# Shaping a minibinder against a Bacteroidota nuclear pore complex subunit

The starting design is a helical minibinder of 74 residues, modelled with its third helix lying across the target. That target is a Bacteroidota protein annotated as a nuclear pore complex subunit, possibly just one domain of it.

Target sequence: METIEIVGTNKSPFVKFDAEVGLIEIKGRSAIENTIEFYKPLVEWISLYRSSPKASTEIKIYLEYFNTATSKCLTDLFKEIDALFKDGYQVNFNWYYEDEDILESGQDYQSFLKVPFNMVELEIAD

Starting design: NVTEEEEIEELLEEAFEEALRLGVDSDDELYRFMEKADERAAEERGADEEEYREFDKILRKAFLRALVKFEERN

The two are predicted to dock like this:
């Protein structure tokens, strides 16, 4: 499978999906105008990865901010990851947060998925 | 500002709960309501990214709360 690597901007996140090591990472800010266009190929990648996944997959989600349109796309993306977990593979899902609003969003997603989330608080310098 | 934010959040939550009562077995109604609210907010705020972000944070919270309730019903 082809590795996805997308450079982040102030409105779109860094993305790294690597099937050789079992990594799904999204990091940064998501305030994209064409949100469906950005996330659809990512959802499709995970669906294909599930056909021959690694025994253990590491998920790293660190969103400083994401708009409401992103919330719907993330739901689709996380349901694919949840399906990987339900298929019996090990999934280490890390939800990084700096503030309560992001933490609460992660708790909301976890509340209707079976895969457990590791809620990782980021320390604020100074 | 905090009191105004809380009032807007409550109004959005009430609107989403009404959408849940009307949208049986589908989250499409939640998403359509969300898109309309987001579109109107963007039109009123124009290019002021900060004002849009502050409203969008409230909308996101209300949307995710409604989504949780929808998923718990199904």

All structures and outcomes here are computed predictions, with nothing measured.

Along binder helix 3, D56 and R60 hydrogen-bond to the target's Y65–T68 stretch, where a loop enters a helix. Binder L59, F63, L64, L67 and V68 lie against target helices that include T68, S71, T75, Y109 and F112. Binder R65 forms salt bridges with target E104 and D108, and binder E71 with target K79. From helix 2, binder Y31 leans on target K72.

Every change is in the binder. Each mutant is built from the current lead, initially the starting design, and compared with it.

## 1. L22A

What happens when a leucine in helix 1 shrinks to alanine?

Result: The ranking is essentially unchanged, and the starting design stays. Neither side chain keeps contact with the target, so the trimming removes nothing from the interface.

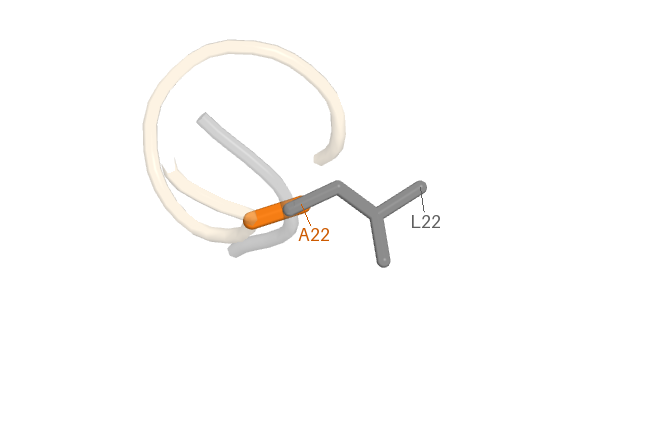
L22A, with the old binder laid onto the new pose and no target residue near enough to draw; close-ups show old side chains in gray, new ones in orange and target residues in blue. Dashes in these pictures mark polar contacts in a single prediction; a bond that most other predictions lack is treated as absent in the text.

## 2. L59G/R60A/L64F

How does helix 3 respond to two truncations and a larger ring?

Result: The mutant ranks far lower and is dropped. Previously, L59 touches target T68, R60 bonds to the target's F66 backbone, and L64 rests against target S105, D108 and Y109. The mutant cannot be placed reliably, so its contacts are unknown and no single change can be blamed.

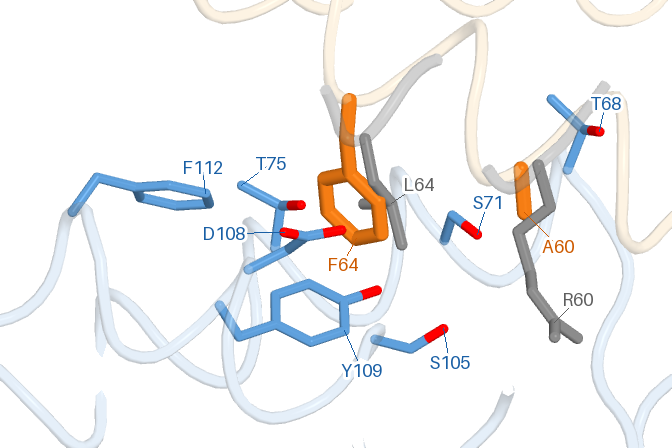
L64F and R60A beside target T68, S71, S105, D108 and Y109.

## 3. E54R/R60K/F63W

What follows from a charge reversal, a different base and a bigger aromatic in helix 3?

Result: This mutant outperforms the start in silico and becomes the current lead. K60 preserves the arginine's hydrogen bonds and also touches target S71. W63 lies against target T68 and K72, as phenylalanine does, and adds a hydrogen bond to target S71, which its indole NH makes possible. Position 54 stays off the interface, while binder K57 leaves target Y65 to pair with target D101. Any of these shifts could contribute.

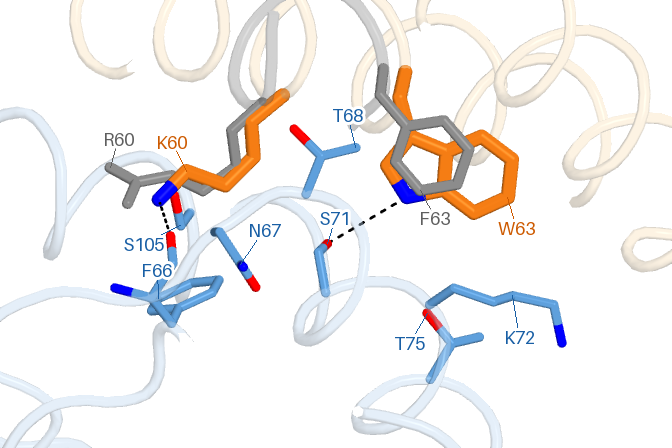
R60K and F63W with target F66, T68, S71 and K72.

## 4. D28N/R65K/E71D

Are three conservative changes across helices 2 and 3 interchangeable with the originals?

Result: The predicted loss is large, and the current lead stands. In the lead, binder D28 pairs with target K72 and binder E71 with target K79, while R65 has no lasting contact. Neutralizing one acid and shortening the other could weaken both pairs, but the mutant's placement is too uncertain to tell.

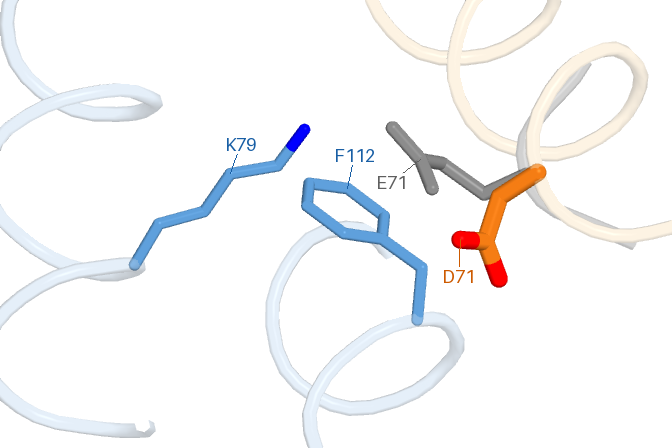
E71D near target K79 and F112.

## 5. K57G/L59H/R65K

What do glycine, histidine and lysine bring to these helix 3 positions?

Result: Predicted affinity rises, and all three changes are kept. Glycine gives up K57's salt bridge to target D101, H59 touches target T68 as leucine does, and binder K65 pairs with the acidic target E104 and D108. Binder D28 also settles against target K72, while W63 loses touch with target T68. The new pairs may help, though their effect is not isolated. R65K, also present in mutant 4, is evidently tolerable in this setting.

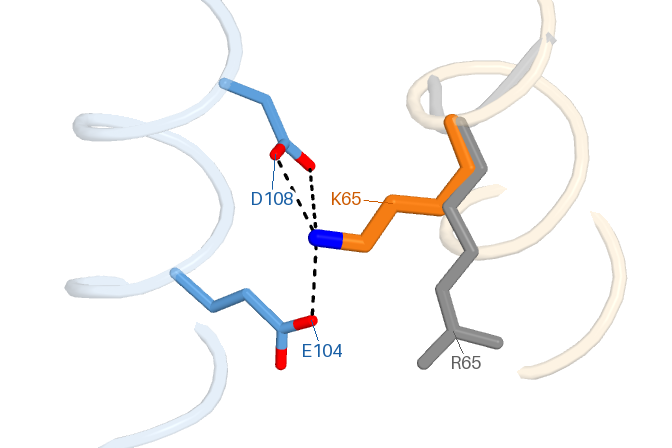
R65K facing target E104 and D108.

## 6. Y52H

Does a smaller ring at position 52 of helix 3 matter?

Result: The mutant ranks higher and takes over as the current lead. Tyrosine only grazes target Y65 and N67, and histidine makes no lasting contact. Binder R53 no longer sits near target R29, so relief of repulsion between positive charges is a possible explanation.

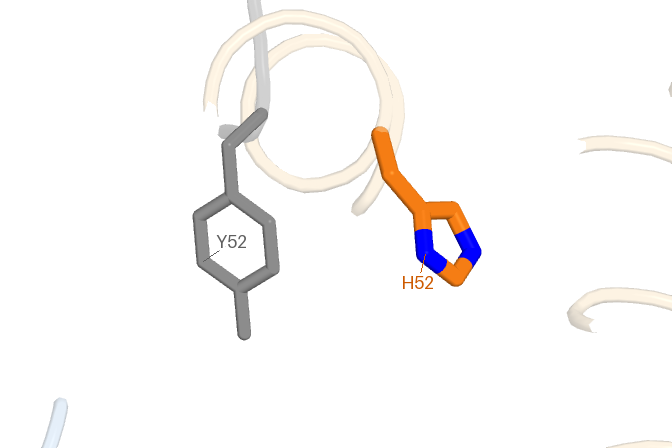
Y52H, with the old binder laid onto the new pose and no target residue within drawing range.

## 7. D56L

Can leucine stand in for this helix 3 aspartate?

Result: Predicted affinity falls steeply, so D56 stays. The aspartate hydrogen-bonds to target Y65 and T68, including the T68 backbone. Leucine merely brushes those residues, and the bond from binder K60's backbone to target T68 disappears too. Though similar in size, leucine has no side-chain oxygen to accept hydrogen bonds, which probably explains the loss.

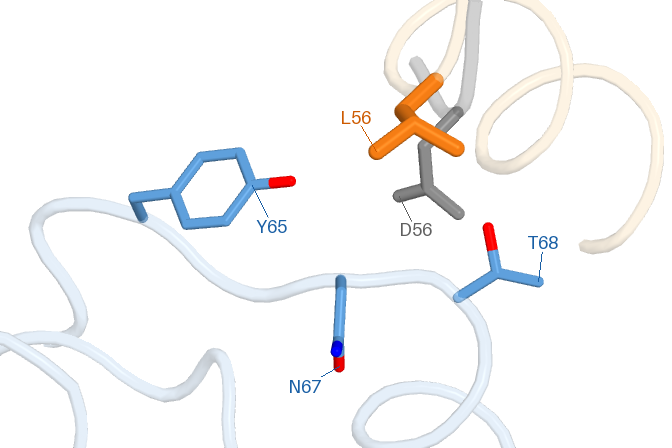
D56L beside target Y65, N67 and T68.

## 8. D56R

What about a long, positive side chain at the same position?

Result: The mutant underperforms by a wide margin in silico and is set aside. Arginine makes only glancing contact with target T68, and the same bonds vanish. Together with leucine, this suggests that the site needs a short hydrogen-bond acceptor. The start of a helix, where target T68 sits, typically offers free backbone NH groups suited to a carboxylate.

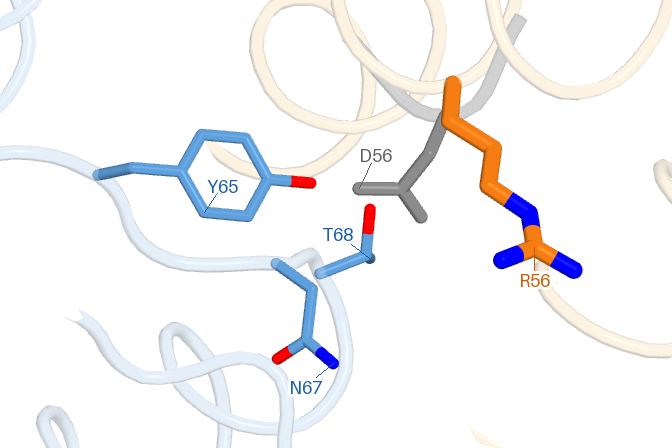
D56R beside target Y65, N67 and T68.

## 9. E4P/A42M/E72N

What comes of one change in each helix?

Result: There is a predicted gain, and this mutant becomes the current lead. Positions 4 and 42 remain away from the target. Binder N72 skims target S111 and F112, where glutamate has no lasting contact. So faint a touch does not explain the gain.

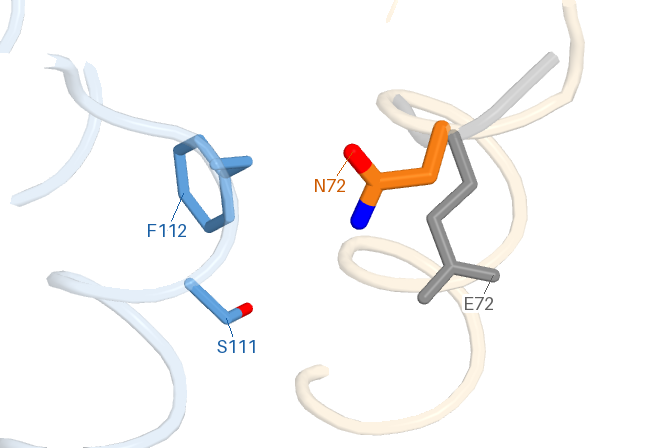
E72N near target S111 and F112.

## 10. Y31Q/L64F/N72L

How does the design take a ring removed from helix 2 and more hydrophobic bulk on helix 3?

Result: It ranks far lower, and the changes are discarded. Q31 still touches target K72, but binder D28 loses its salt bridge to that lysine. F64 keeps leucine's partners and also reaches target F66 and S71, while binder L72 meets target F112. Added contact does not guarantee a better prediction: the lost pair or crowding by F64 might outweigh it.

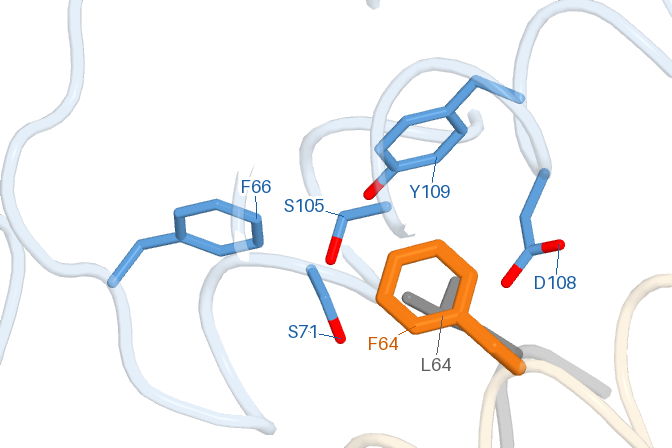
L64F among target F66, S71, S105, D108 and Y109.

## 11. D27K/K60H/L64K

What do two new lysines and a histidine do across helices 2 and 3?

Result: The mutant underperforms badly in silico and is not kept. No dependable pose emerges, leaving the causes open. D27K puts a positive charge where the binder pairs with target K79, K60H shortens a side chain reaching target F66 and S71, and L64K brings charge to the contact with target Y109.

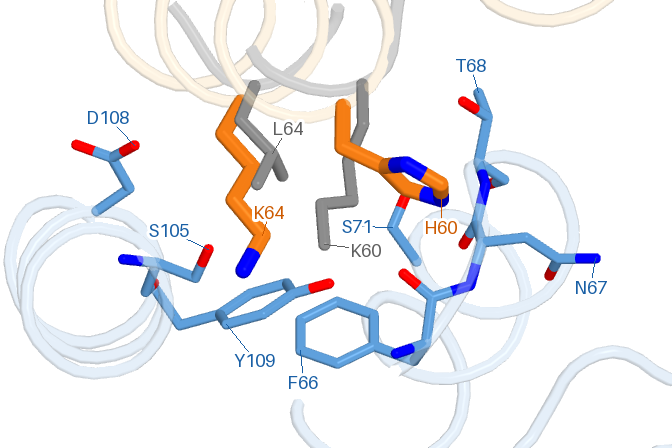
K60H and L64K, laid onto the earlier design's pose, with target F66, T68, S71, D108 and Y109.

## 12. D38F

What if an aspartate in helix 2 becomes phenylalanine?

Result: The mutant ranks higher and is the new current lead. Neither residue holds contact with the target. Binder D56 even loses its touch on target N67, and W63 its hydrogen bond to target S71, so that bond appears dispensable. The contacts do not account for the improvement.

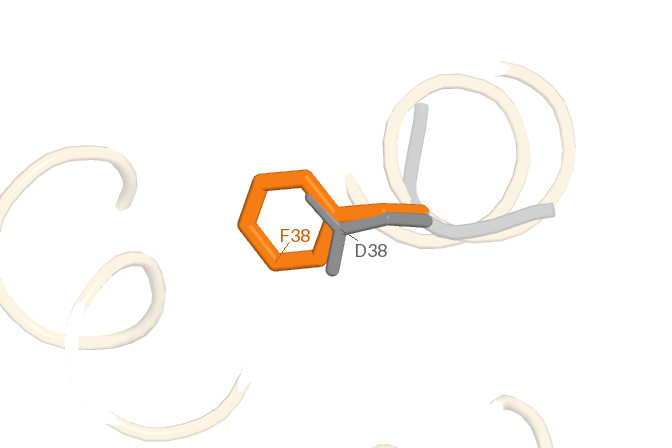
D38F, with no target residue close enough to draw.

## 13. L64K

How does lysine alone fare at position 64 of helix 3?

Result: Predicted affinity falls, and leucine stays. K64 gains a hydrogen bond to target S105 and a salt bridge to target D108, but gives up target Y109. Binder D27 picks up target K72, while binder K60, K61 and V68 lose their contacts with target S71, D101 and F112, respectively. The new polar bonds apparently do not repay the lost packing and the cost of stripping water from a charge.

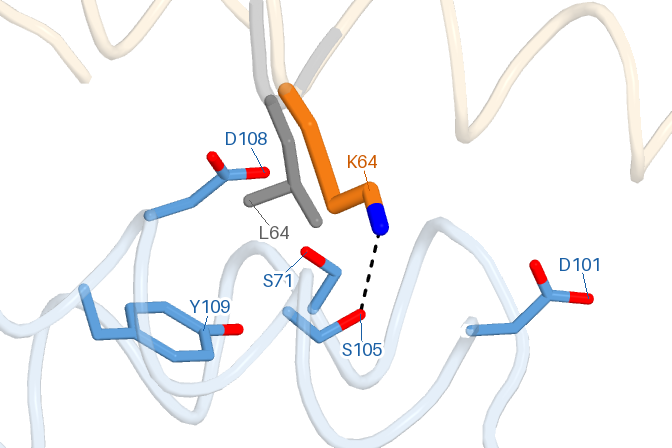
L64K with target S105, D108 and Y109.

## 14. K60R/V68L/E71A

What happens when arginine returns to helix 3, alongside a larger hydrophobe and a trimmed acid?

Result: A large predicted loss leaves the current lead in place. R60 reproduces lysine's contacts. Binder L68 keeps target F112 but trades target D108 for S111, and binder A71 loses the salt bridge to target K79 and most of its contact with F112. Despite a new hydrogen bond from binder H59 to target T68, these shifts at the helix's far end are the likelier culprits.

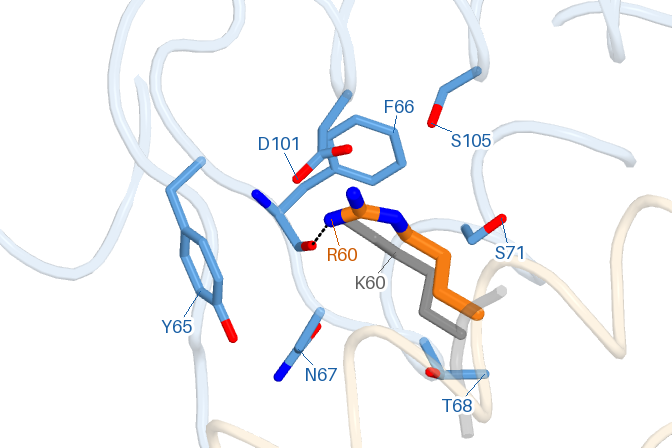
K60R with target F66, N67, T68 and S71.

## 15. K60A/K61R/E71S

Can helix 3 take two shorter side chains and a swap of bases?

Result: The mutant ranks much lower and is dropped. A60 retains its backbone bond to target T68 but loses target F66 and S71. R61 scarcely reaches target D101, lysine's salt-bridge partner. The binder's new serine still touches target F112 but cannot form the salt bridge to K79. Each change removes a polar link, and their shares cannot be separated.

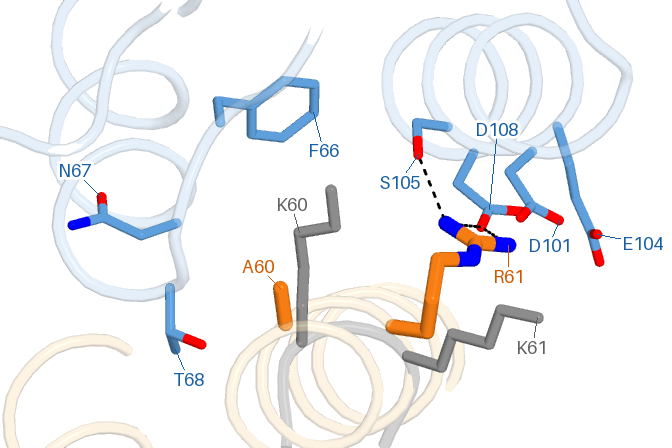
K60A and K61R with target F66, T68 and D101.

## 16. Y31V

Does valine serve in place of this helix 2 tyrosine?

Result: Predicted affinity falls sharply, so Y31 is retained. Valine still touches target K72, but that lysine now pairs with binder E35 instead of D28, and binder W63 loses contact with target T68. The D28 pair also breaks in the mutant carrying Y31Q, suggesting that the broad tyrosine ring helps hold the lysine in position.

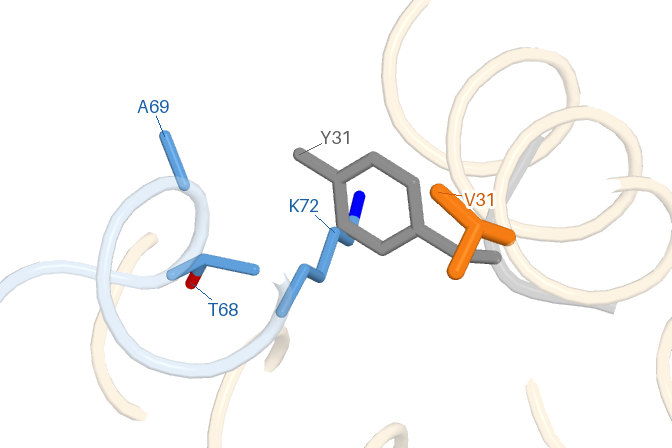
Y31V beside target T68, A69 and K72.

## 17. D56Y/V68P/E71K

What do a ring, a proline and a charge reversal do to helix 3?

Result: The predicted loss is severe, and nothing carries forward. The model finds no trustworthy placement. Tyrosine replaces the carboxylate bonded to target T68, proline may distort the helix where valine meets target D108 and F112, and the new lysine could repel target K79. Each is a plausible cause.

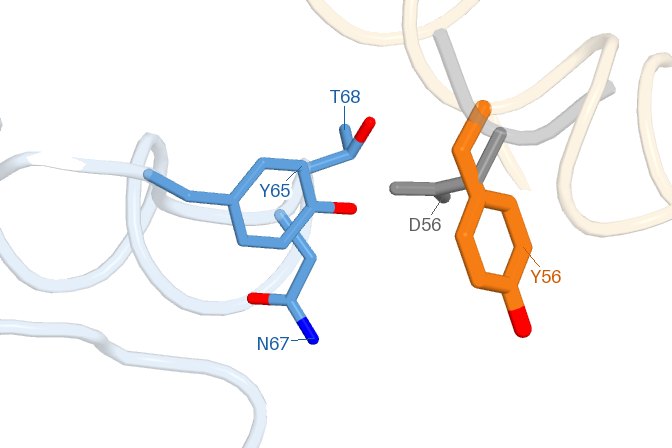
D56Y near target Y65, N67 and T68.

## 18. D27E/K60F/L64I

How does a longer acid on helix 2 combine with phenylalanine and isoleucine on helix 3?

Result: The mutant greatly underperforms in silico, and the current lead holds. E27 keeps its pairing with target K79 and adds one with target K72. F60 touches target F66, N67 and T68 without lysine's hydrogen bonds, and I64 retains only target D108. Binder D56, though unchanged, loses its bonds to target T68. Those losses probably outweigh the gains, which include a restored bond from binder W63 to target S71.

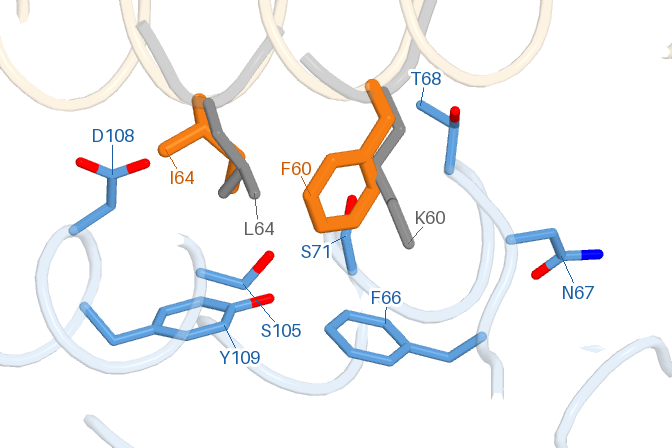
K60F and L64I with target F66, T68, S105, D108 and Y109.

## The final design and what the target wants

The best design overall is mutant 12, carrying E4P/D38F/A42M/Y52H/E54R/K57G/L59H/R60K/F63W/R65K/E72N. It ranks far higher than the start, with a confidently predicted interface.

Final design: NVTPEEEIEELLEEAFEEALRLGVDSDDELYRFMEKAFERAMEERGADEEEHRRFDGIHKKAWLKALVKFENRN

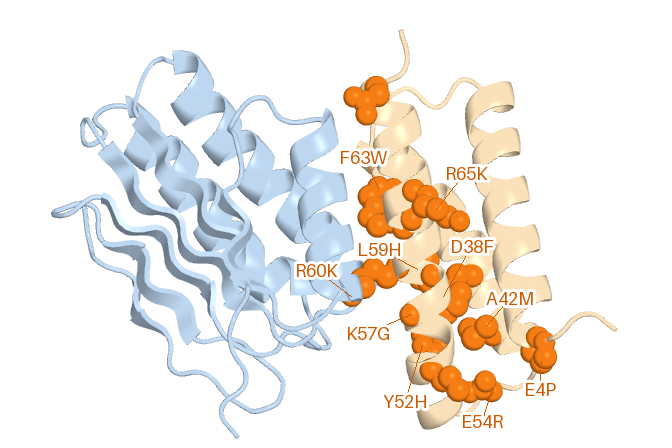
The whole final complex, with the target pale blue, the binder pale orange and side chains that differ from the start as orange spheres.

The predictions favor a polar anchor on the target's F66–T68 stretch: aspartate at binder position 56, and a long basic residue at 60, lysine in the final design. Beside it they favor close packing, with binder H59 and W63 around target T68, L64 against target Y109, and L67 and V68 against target F112. Binder Y31 supplies a broad ring for target K72.

Around this core, the favored design matches charges: binder D28 with target K72, binder D27 and E71 with target K79, and binder K61 with target D101. Support for these pairs is less direct, because those binder positions change only in combination.

The clearest things to avoid, by prediction, are leucine or arginine at binder position 56, valine at 31 and lysine at 64. Every mutant that replaces binder E71, or puts a nonpolar residue or histidine at 60, also ranks far lower, though always with other changes present. Positions outside the interface, such as 38 and 52, can still bring predicted gains once these central contacts are in place.